The starting design is a 67-residue minibinder with three helices, and it has no reliably predicted position on its target, ribosome-binding factor A from an unclassified Zixibacteria bacterium. All structures and binding outcomes here are computed, not measured.

Target sequence: MKRFNRADRVKSQILRDIQTMLEQELAAKIKGMVTFTDVEISGDLRYATVYYSVLGQEEQKKQAAQYLGGIQKRVQSDLGSLLRLKHTPEIKFAFDPSIERGMRIEQLLNEIEQEKKQSGLDHS

Starting binder sequence: QSYLYRIALRFLAQYSRLNYGILVDEDEDDSLAEEAERTLEDFFEWAEKNGYEDVAERMRAFLEEMQ

A model of the two together, with the target as the first chain:
């Protein structure tokens, strides 16, 4: 049975609110583009990890990590006020490597297929 | 739809909001996809101008596979 529990609804709301709160600010500070992709909340609701992805080079990824790390306390405070939470979870930002990981996996699979074709010809 | 496709759509919707002020109803997947199609050319041109062509080409491939 599919259920959307309270944690799933809170995760989705936090993701939308973080994106809305920070989108313009990040666009002004970072040349690439930063988007938020997922939220994980601890079972005791004391911690929330907000995952982000970066369209950009390594410099933009470093800039995003530094900037987001520097504003964690402010974002926690703003989120608590926006959602009117009694106990606002502590916010951490973590890089989401999904685009890079997906591309790397495809590259590795292509390399394996090329080696298999070459080795298969040798085996045959 | 794959997770990577959804990330690509998030970037495209974000580009539309930042550059054209277009608001997309995130609760309607069809609306998000339609908005992405409208802004695709502008987004990829922006990415090329800013040196993100390799990433943009991968996103284009993901989006084309979903059609």
């Amino acid at each position: 049975m599919k259920r959307f529990n309270r944690a799933d609804r809170v995760k989705s709301q936090i993701l939308r609110d973080i994106q809305t709160m920070l989108e313009q600010e990040l666009a002004a500070k970072i040349k690439g583009m930063v988007t938020f992709t997922d939220v994980e909340i601890s079972g005791d609701l004391r911690y929330a990890t907000v995952y982000y992805s970066v369209l950009g080079q390594e410099e933009q990824k470093k800039q995003a990590a530094q900037y987001l790390g520097g504003i964690q306390k402010r974002v926690q405070s703003d989120l608590g006020s926006l959602l009117r939470l009694k106990h606002t979870p502590e916010i951490k930002f973590a890089f989401d490597p999904s685009i890079e990981r997906g591309m790397r996996i495809e590259q590795l699979l292509n390399e394996i297929e090329q080696e298999k074709k070459q080795s298969g010809l040798d085996h045959s | 739809q794959s997770y990577l496709y959804r990330i690509a759509l998030r970037f495209l919707a974000q580009y539309s909001r930042l550059n054209y002020g277009i608001l997309v109803d995130e609760d309607e997947d069809d609306s998000l996809a339609e908005e992405a199609e409208r802004t695709l050319e502008d987004f990829f041109e922006w990415a090329e101008k800013n040196g993100y062509e390799d990433v943009a080409e991968r996103m284009r491939a993901f989006l084309e596979e979903m059609q």

## Variant 1: R17F

Q: What does R17F do in the binder's first helix?

A: The variant is predicted to bind worse, so the start remains the running best. Neither design can be placed reliably, leaving no contacts to explain why.

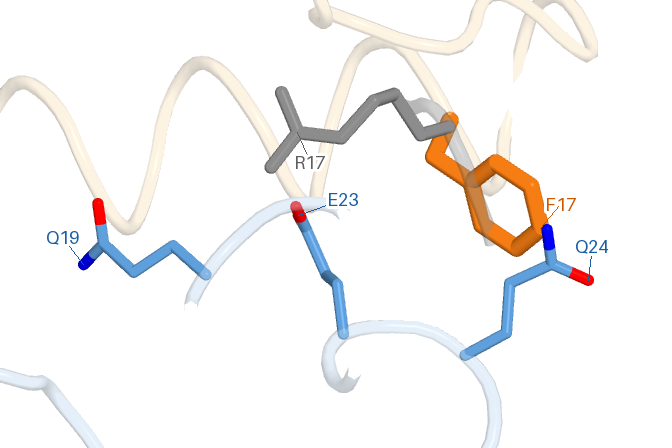
R17F is shown with the old side chain gray, the new one orange, and target Q19, E23 and Q24 blue. Dashes in these pictures mark polar contacts in a single prediction; the text counts only contacts that most of the models share.

## Variant 2: E35W

Q: How does E35W, in the second helix, fare?

A: The modelled interaction gets far stronger, and this becomes the running best. The binder now takes a definite position, with its W35 against target T20. The broad ring may anchor it on this target helix as charged glutamate cannot.

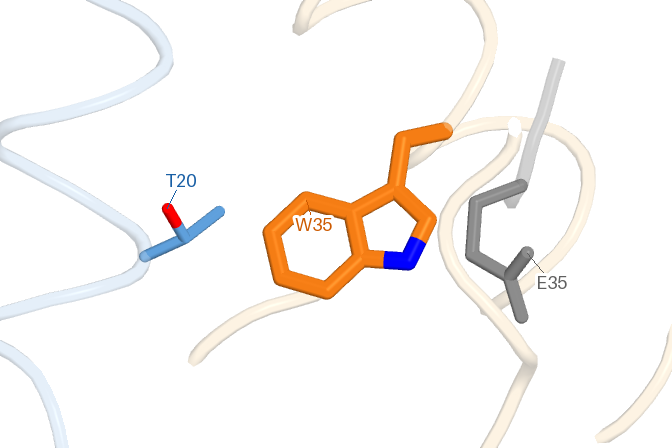
E35W appears beside target T20, with the old binder overlaid on the new pose.

## Variant 3: W35N

Q: What happens with W35N at the same position?

A: This is expected to be a weaker binder, so W35 stays. The small, polar asparagine finds no lasting contact, supporting the idea that the ring anchors the binder at target T20. The binder shifts and gains some contacts, but its Y15 loses target L109 and E113.

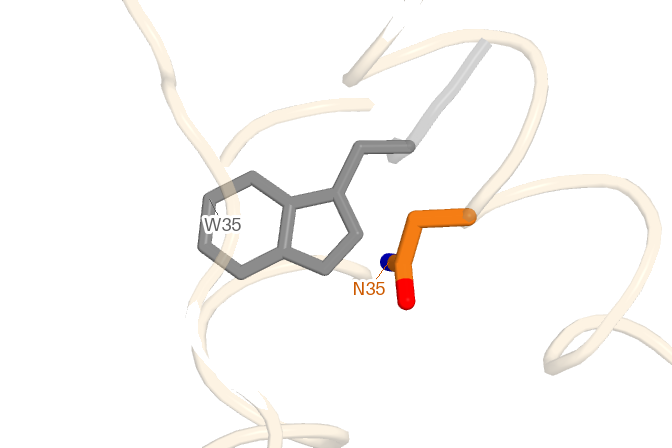
W35N is shown with the old binder overlaid on the new pose and no target residue near enough to draw.

## Variant 4: L18D/E65Q

Q: What comes of L18D/E65Q, in the first and third helices?

A: The pair is predicted to bind far worse and is dropped; the variant has no dependable placement. Previously, binder L18 rests against target E23, A27 and M33, while binder E65 forms a salt bridge with target R104. Aspartate probably suits that partly oily, partly acidic patch poorly, and glutamine lacks the bridge's charge. Either mutation could be responsible.

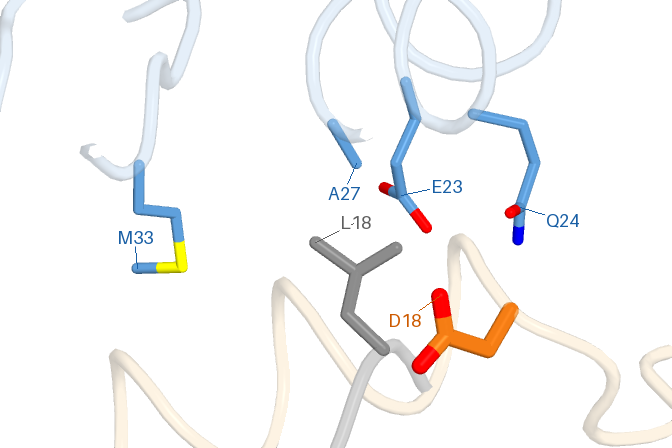
L18D appears near target E23, Q24, A27 and M33, with the variant overlaid on the earlier pose.

## Variant 5: F11M/M59F

Q: How does F11M/M59F, in those same helices, compare?

A: It is predicted to bind better, and both mutations join the running best. Binder M11 keeps phenylalanine's contacts with target M33, T35 and I99, trading L55 and M103 for I105. Binder F59 touches target L109 as well as methionine's partner, I112. A flexible chain and a broader ring may fit these hydrophobic surfaces more closely, but their contributions cannot be separated.

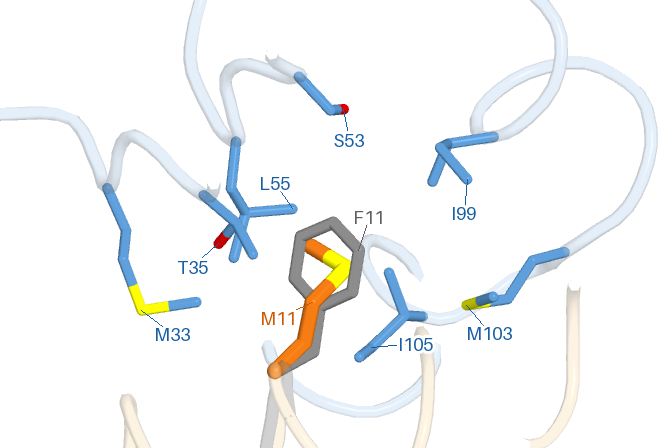
F11M is shown among target M33, T35, L55, I99, M103 and I105.

## Variant 6: A8T

Q: What is the effect of A8T, in the first helix?

A: Predicted binding is about the same, and A8 stays. Both side chains touch target M103, though with threonine present, binder F62 and M66 lose that contact. The extra bulk seems to bring no net benefit.

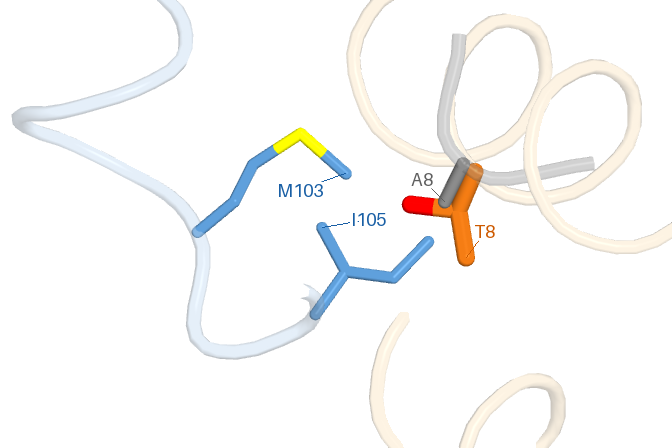
A8T appears beside target M103 and I105.

## Variant 7: R10L

Q: What follows from R10L, also in the first helix?

A: The modelled interaction gets stronger, and L10 is carried forward. Binder R10 hydrogen-bonds to the backbone of target T37, whereas leucine only grazes the target strand at T35, F36 and T37. Binder R6 takes over the bond, and binder Y3 and L4 reach target S98, so the gain may come from neighbours settling differently.

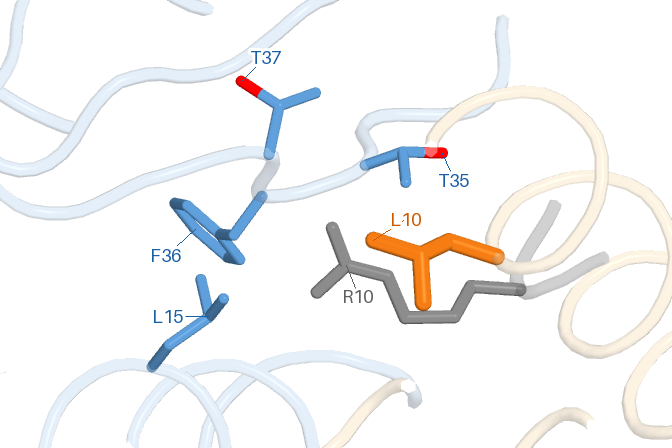
R10L is shown with target L15, T35, F36 and T37.

## Variant 8: R17K

Q: How does the design respond to R17K?

A: It is expected to be a far weaker binder, so R17 stays. Lysine retains the salt bridge to target E23, but binder Q14 loses its hydrogen bond to target Q19 and its packing against E23, and binder M11 loses target I99. Arginine's broader tip may help organize this region, though the contacts only partly explain so large a drop.

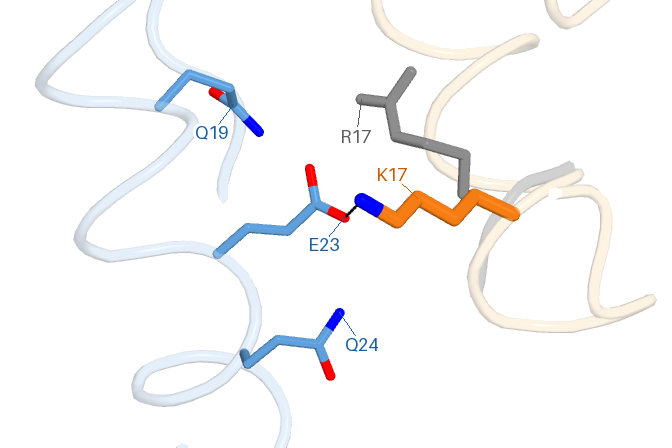
R17K appears near target Q19, E23 and Q24.

## Variant 9: L4Y

Q: What does L4Y do, early in the first helix?

A: The modelled interaction is essentially unchanged, and L4 stays. Leucine touches target S98, G102 and M103, while tyrosine keeps only G102. This edge of the interface seems tolerant.

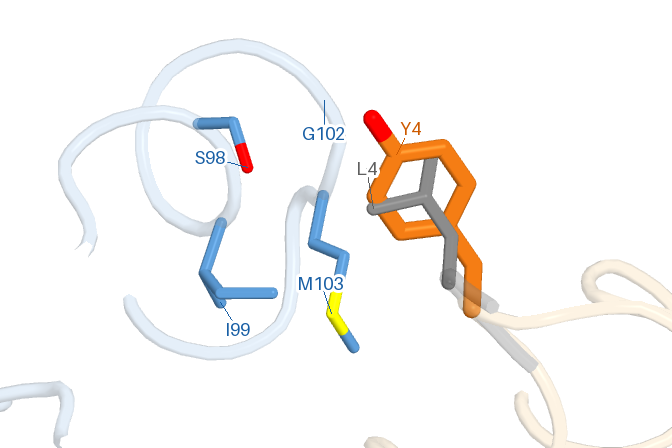
L4Y is shown beside target S98, I99, G102 and M103.

## Variant 10: Y3F/I7W

Q: How does Y3F/I7W, at positions one helical turn apart, fare?

A: The modelled interaction gets far weaker, and neither mutation is kept. Without its hydroxyl, binder position 3 loses hydrogen bonds to target T37 and D96. Binder I7 touches target T37, I99 and M103, but tryptophan retains only I99. Binder E26 also comes near the like charge of target D17. Lost bonds, excess bulk or both could be the cause.

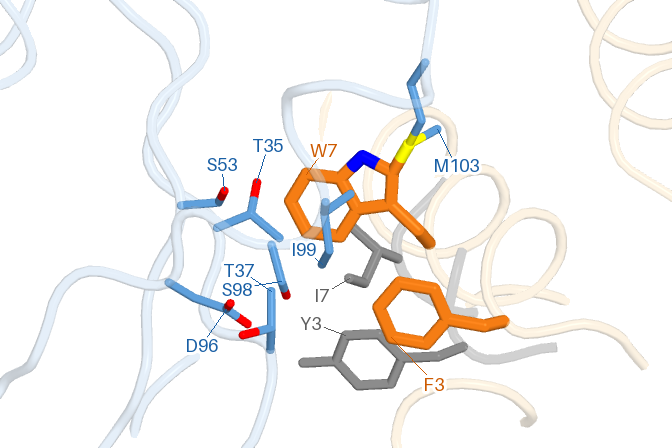
Y3F/I7W appears with target T35, T37, D96, S98, I99 and M103.

## Variant 11: E26P

Q: What happens with E26P, in the loop after the first helix?

A: The variant is predicted to bind about as well, and E26 stays. Glutamate's salt bridge with target R16 gives way to proline packing against the same residue, suggesting that this charge pair is dispensable.

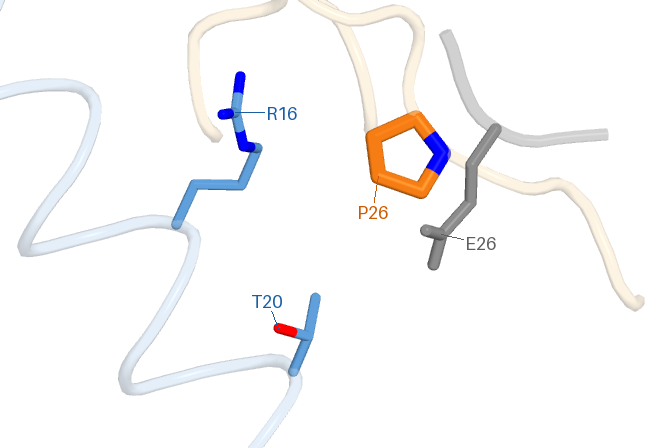
E26P is shown near target R16 and T20.

## Variant 12: F59W

Q: What does F59W do in the third helix?

A: Predicted binding holds level, and F59 stays. Phenylalanine spans target L108, L109 and I112, whereas tryptophan touches only L109. Binder Y15 gains target M33, which may partly compensate, but loses its hydrogen bond to target E113.

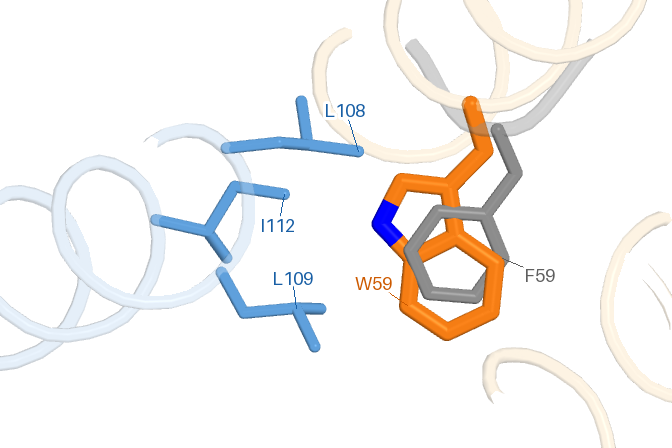
F59W appears beside target L108, L109 and I112.

## Variant 13: L18E/F62L

Q: How does L18E/F62L, in the first and third helices, compare?

A: It is predicted to bind far worse and is dropped. Binder E18 keeps leucine's contact with target M33, but loses A27 and brings a negative charge near target E23. Binder L62 keeps target R104, I105 and L108 but loses M103. Repulsion is a plausible cause, consistent with the L18D variant, though neither acidic mutation is tested alone.

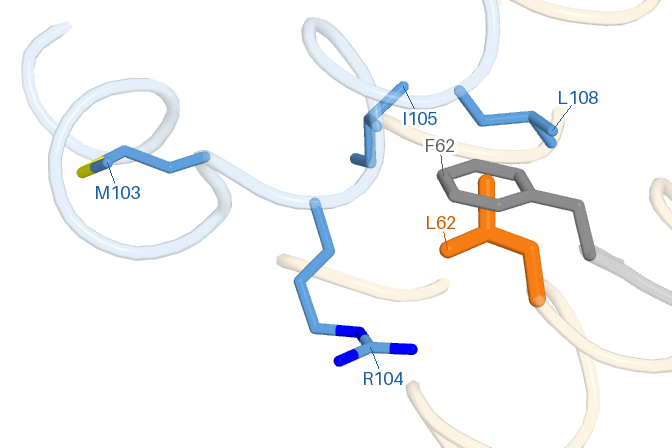
F62L is shown with target M103, R104, I105 and L108.

## Variant 14: F62A

Q: What is the effect of F62A by itself?

A: This is expected to be a comparable binder, and F62 stays. Alanine only brushes target R104, I105 and L108, where the ring packs, while binder A8 and L12 pick up target I105 and L109, respectively. The ring appears dispensable, which points toward L18E as the main problem in the previous variant.

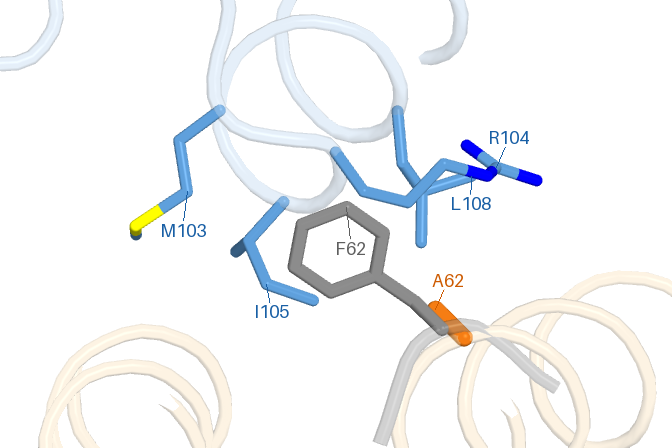
F62A appears near target M103, R104, I105 and L108.

## Variant 15: L10K/V55W

Q: What comes of L10K/V55W, in the first and third helices?

A: A far weaker binder is expected, so the running best stands. Lysine, like leucine, only skims the target strand. Binder V55 sits against target I112, but tryptophan leaves it and merely grazes target M103. Hydrogen bonds from binder R6 to target T37 and binder E28 to target R16 also vanish. The bulky ring may displace the binder, although lysine could contribute.

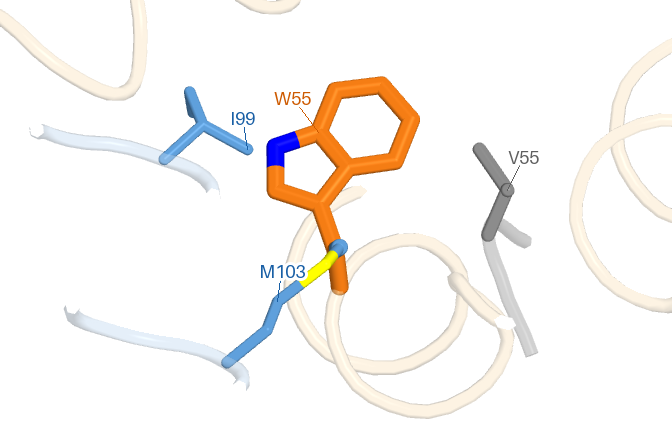
V55W is shown with target I99 and M103, the old binder overlaid on the new pose.

## Variant 16: L4F

Q: How does L4F, in the first helix, fare?

A: The modelled interaction stays much the same, and L4 is retained. Phenylalanine keeps target G102 and M103 but loses S98. As with tyrosine, a ring here seems tolerated without adding anything.

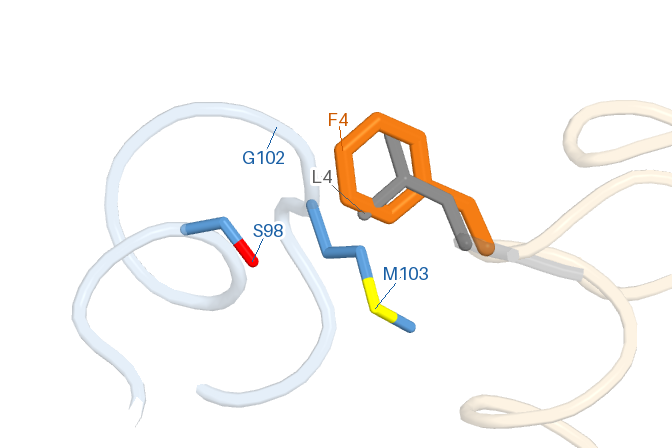
L4F appears beside target S98, G102 and M103.

## The overall best

The best design carries R10L/F11M/E35W/M59F. It is predicted to bind far better than the start, with a confidently modelled interface.

Its sequence: QSYLYRIALLMLAQYSRLNYGILVDEDEDDSLAEWAERTLEDFFEWAEKNGYEDVAERFRAFLEEMQ

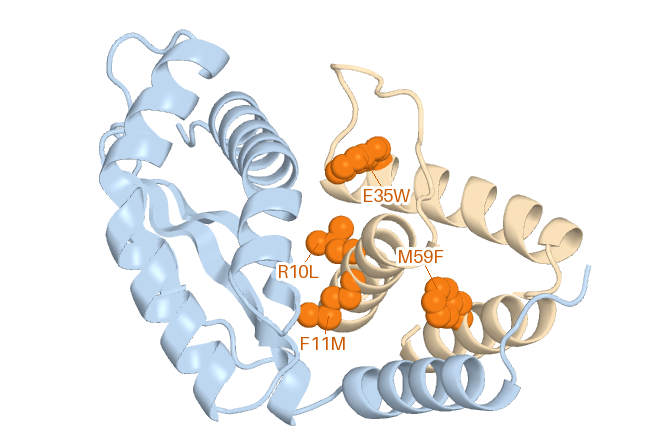
The whole complex shows the target in pale blue and the binder in pale orange, with the R10L/F11M/E35W/M59F side chains as orange spheres.

## What this target wants

The predictions favor a first helix that lays moderately sized hydrophobic side chains, binder I7, M11 and L18, across target M33, T35, I99 and M103. Polar contacts surround them: binder Y3 bonds to target T37 and D96, binder Q14 to target Q19 and T35, and binder R17 pairs with target E23. Binder position 17 favors arginine over lysine or phenylalanine, and position 10 favors leucine over arginine.

Elsewhere, the predictions favor binder W35 against target T20, and hydrophobic binder V55 and F59 along the target helix bearing L108, L109 and I112. Binder positions 4, 8, 26 and 62 tolerate the single mutations tried, as 59 tolerates tryptophan, without predicted gain.

The predictions argue against glutamate or asparagine at binder position 35. Less certainly, because these mutations come in pairs, they also disfavor an acid at binder position 18, tryptophan at 7 or 55, and removing the hydroxyl at 3.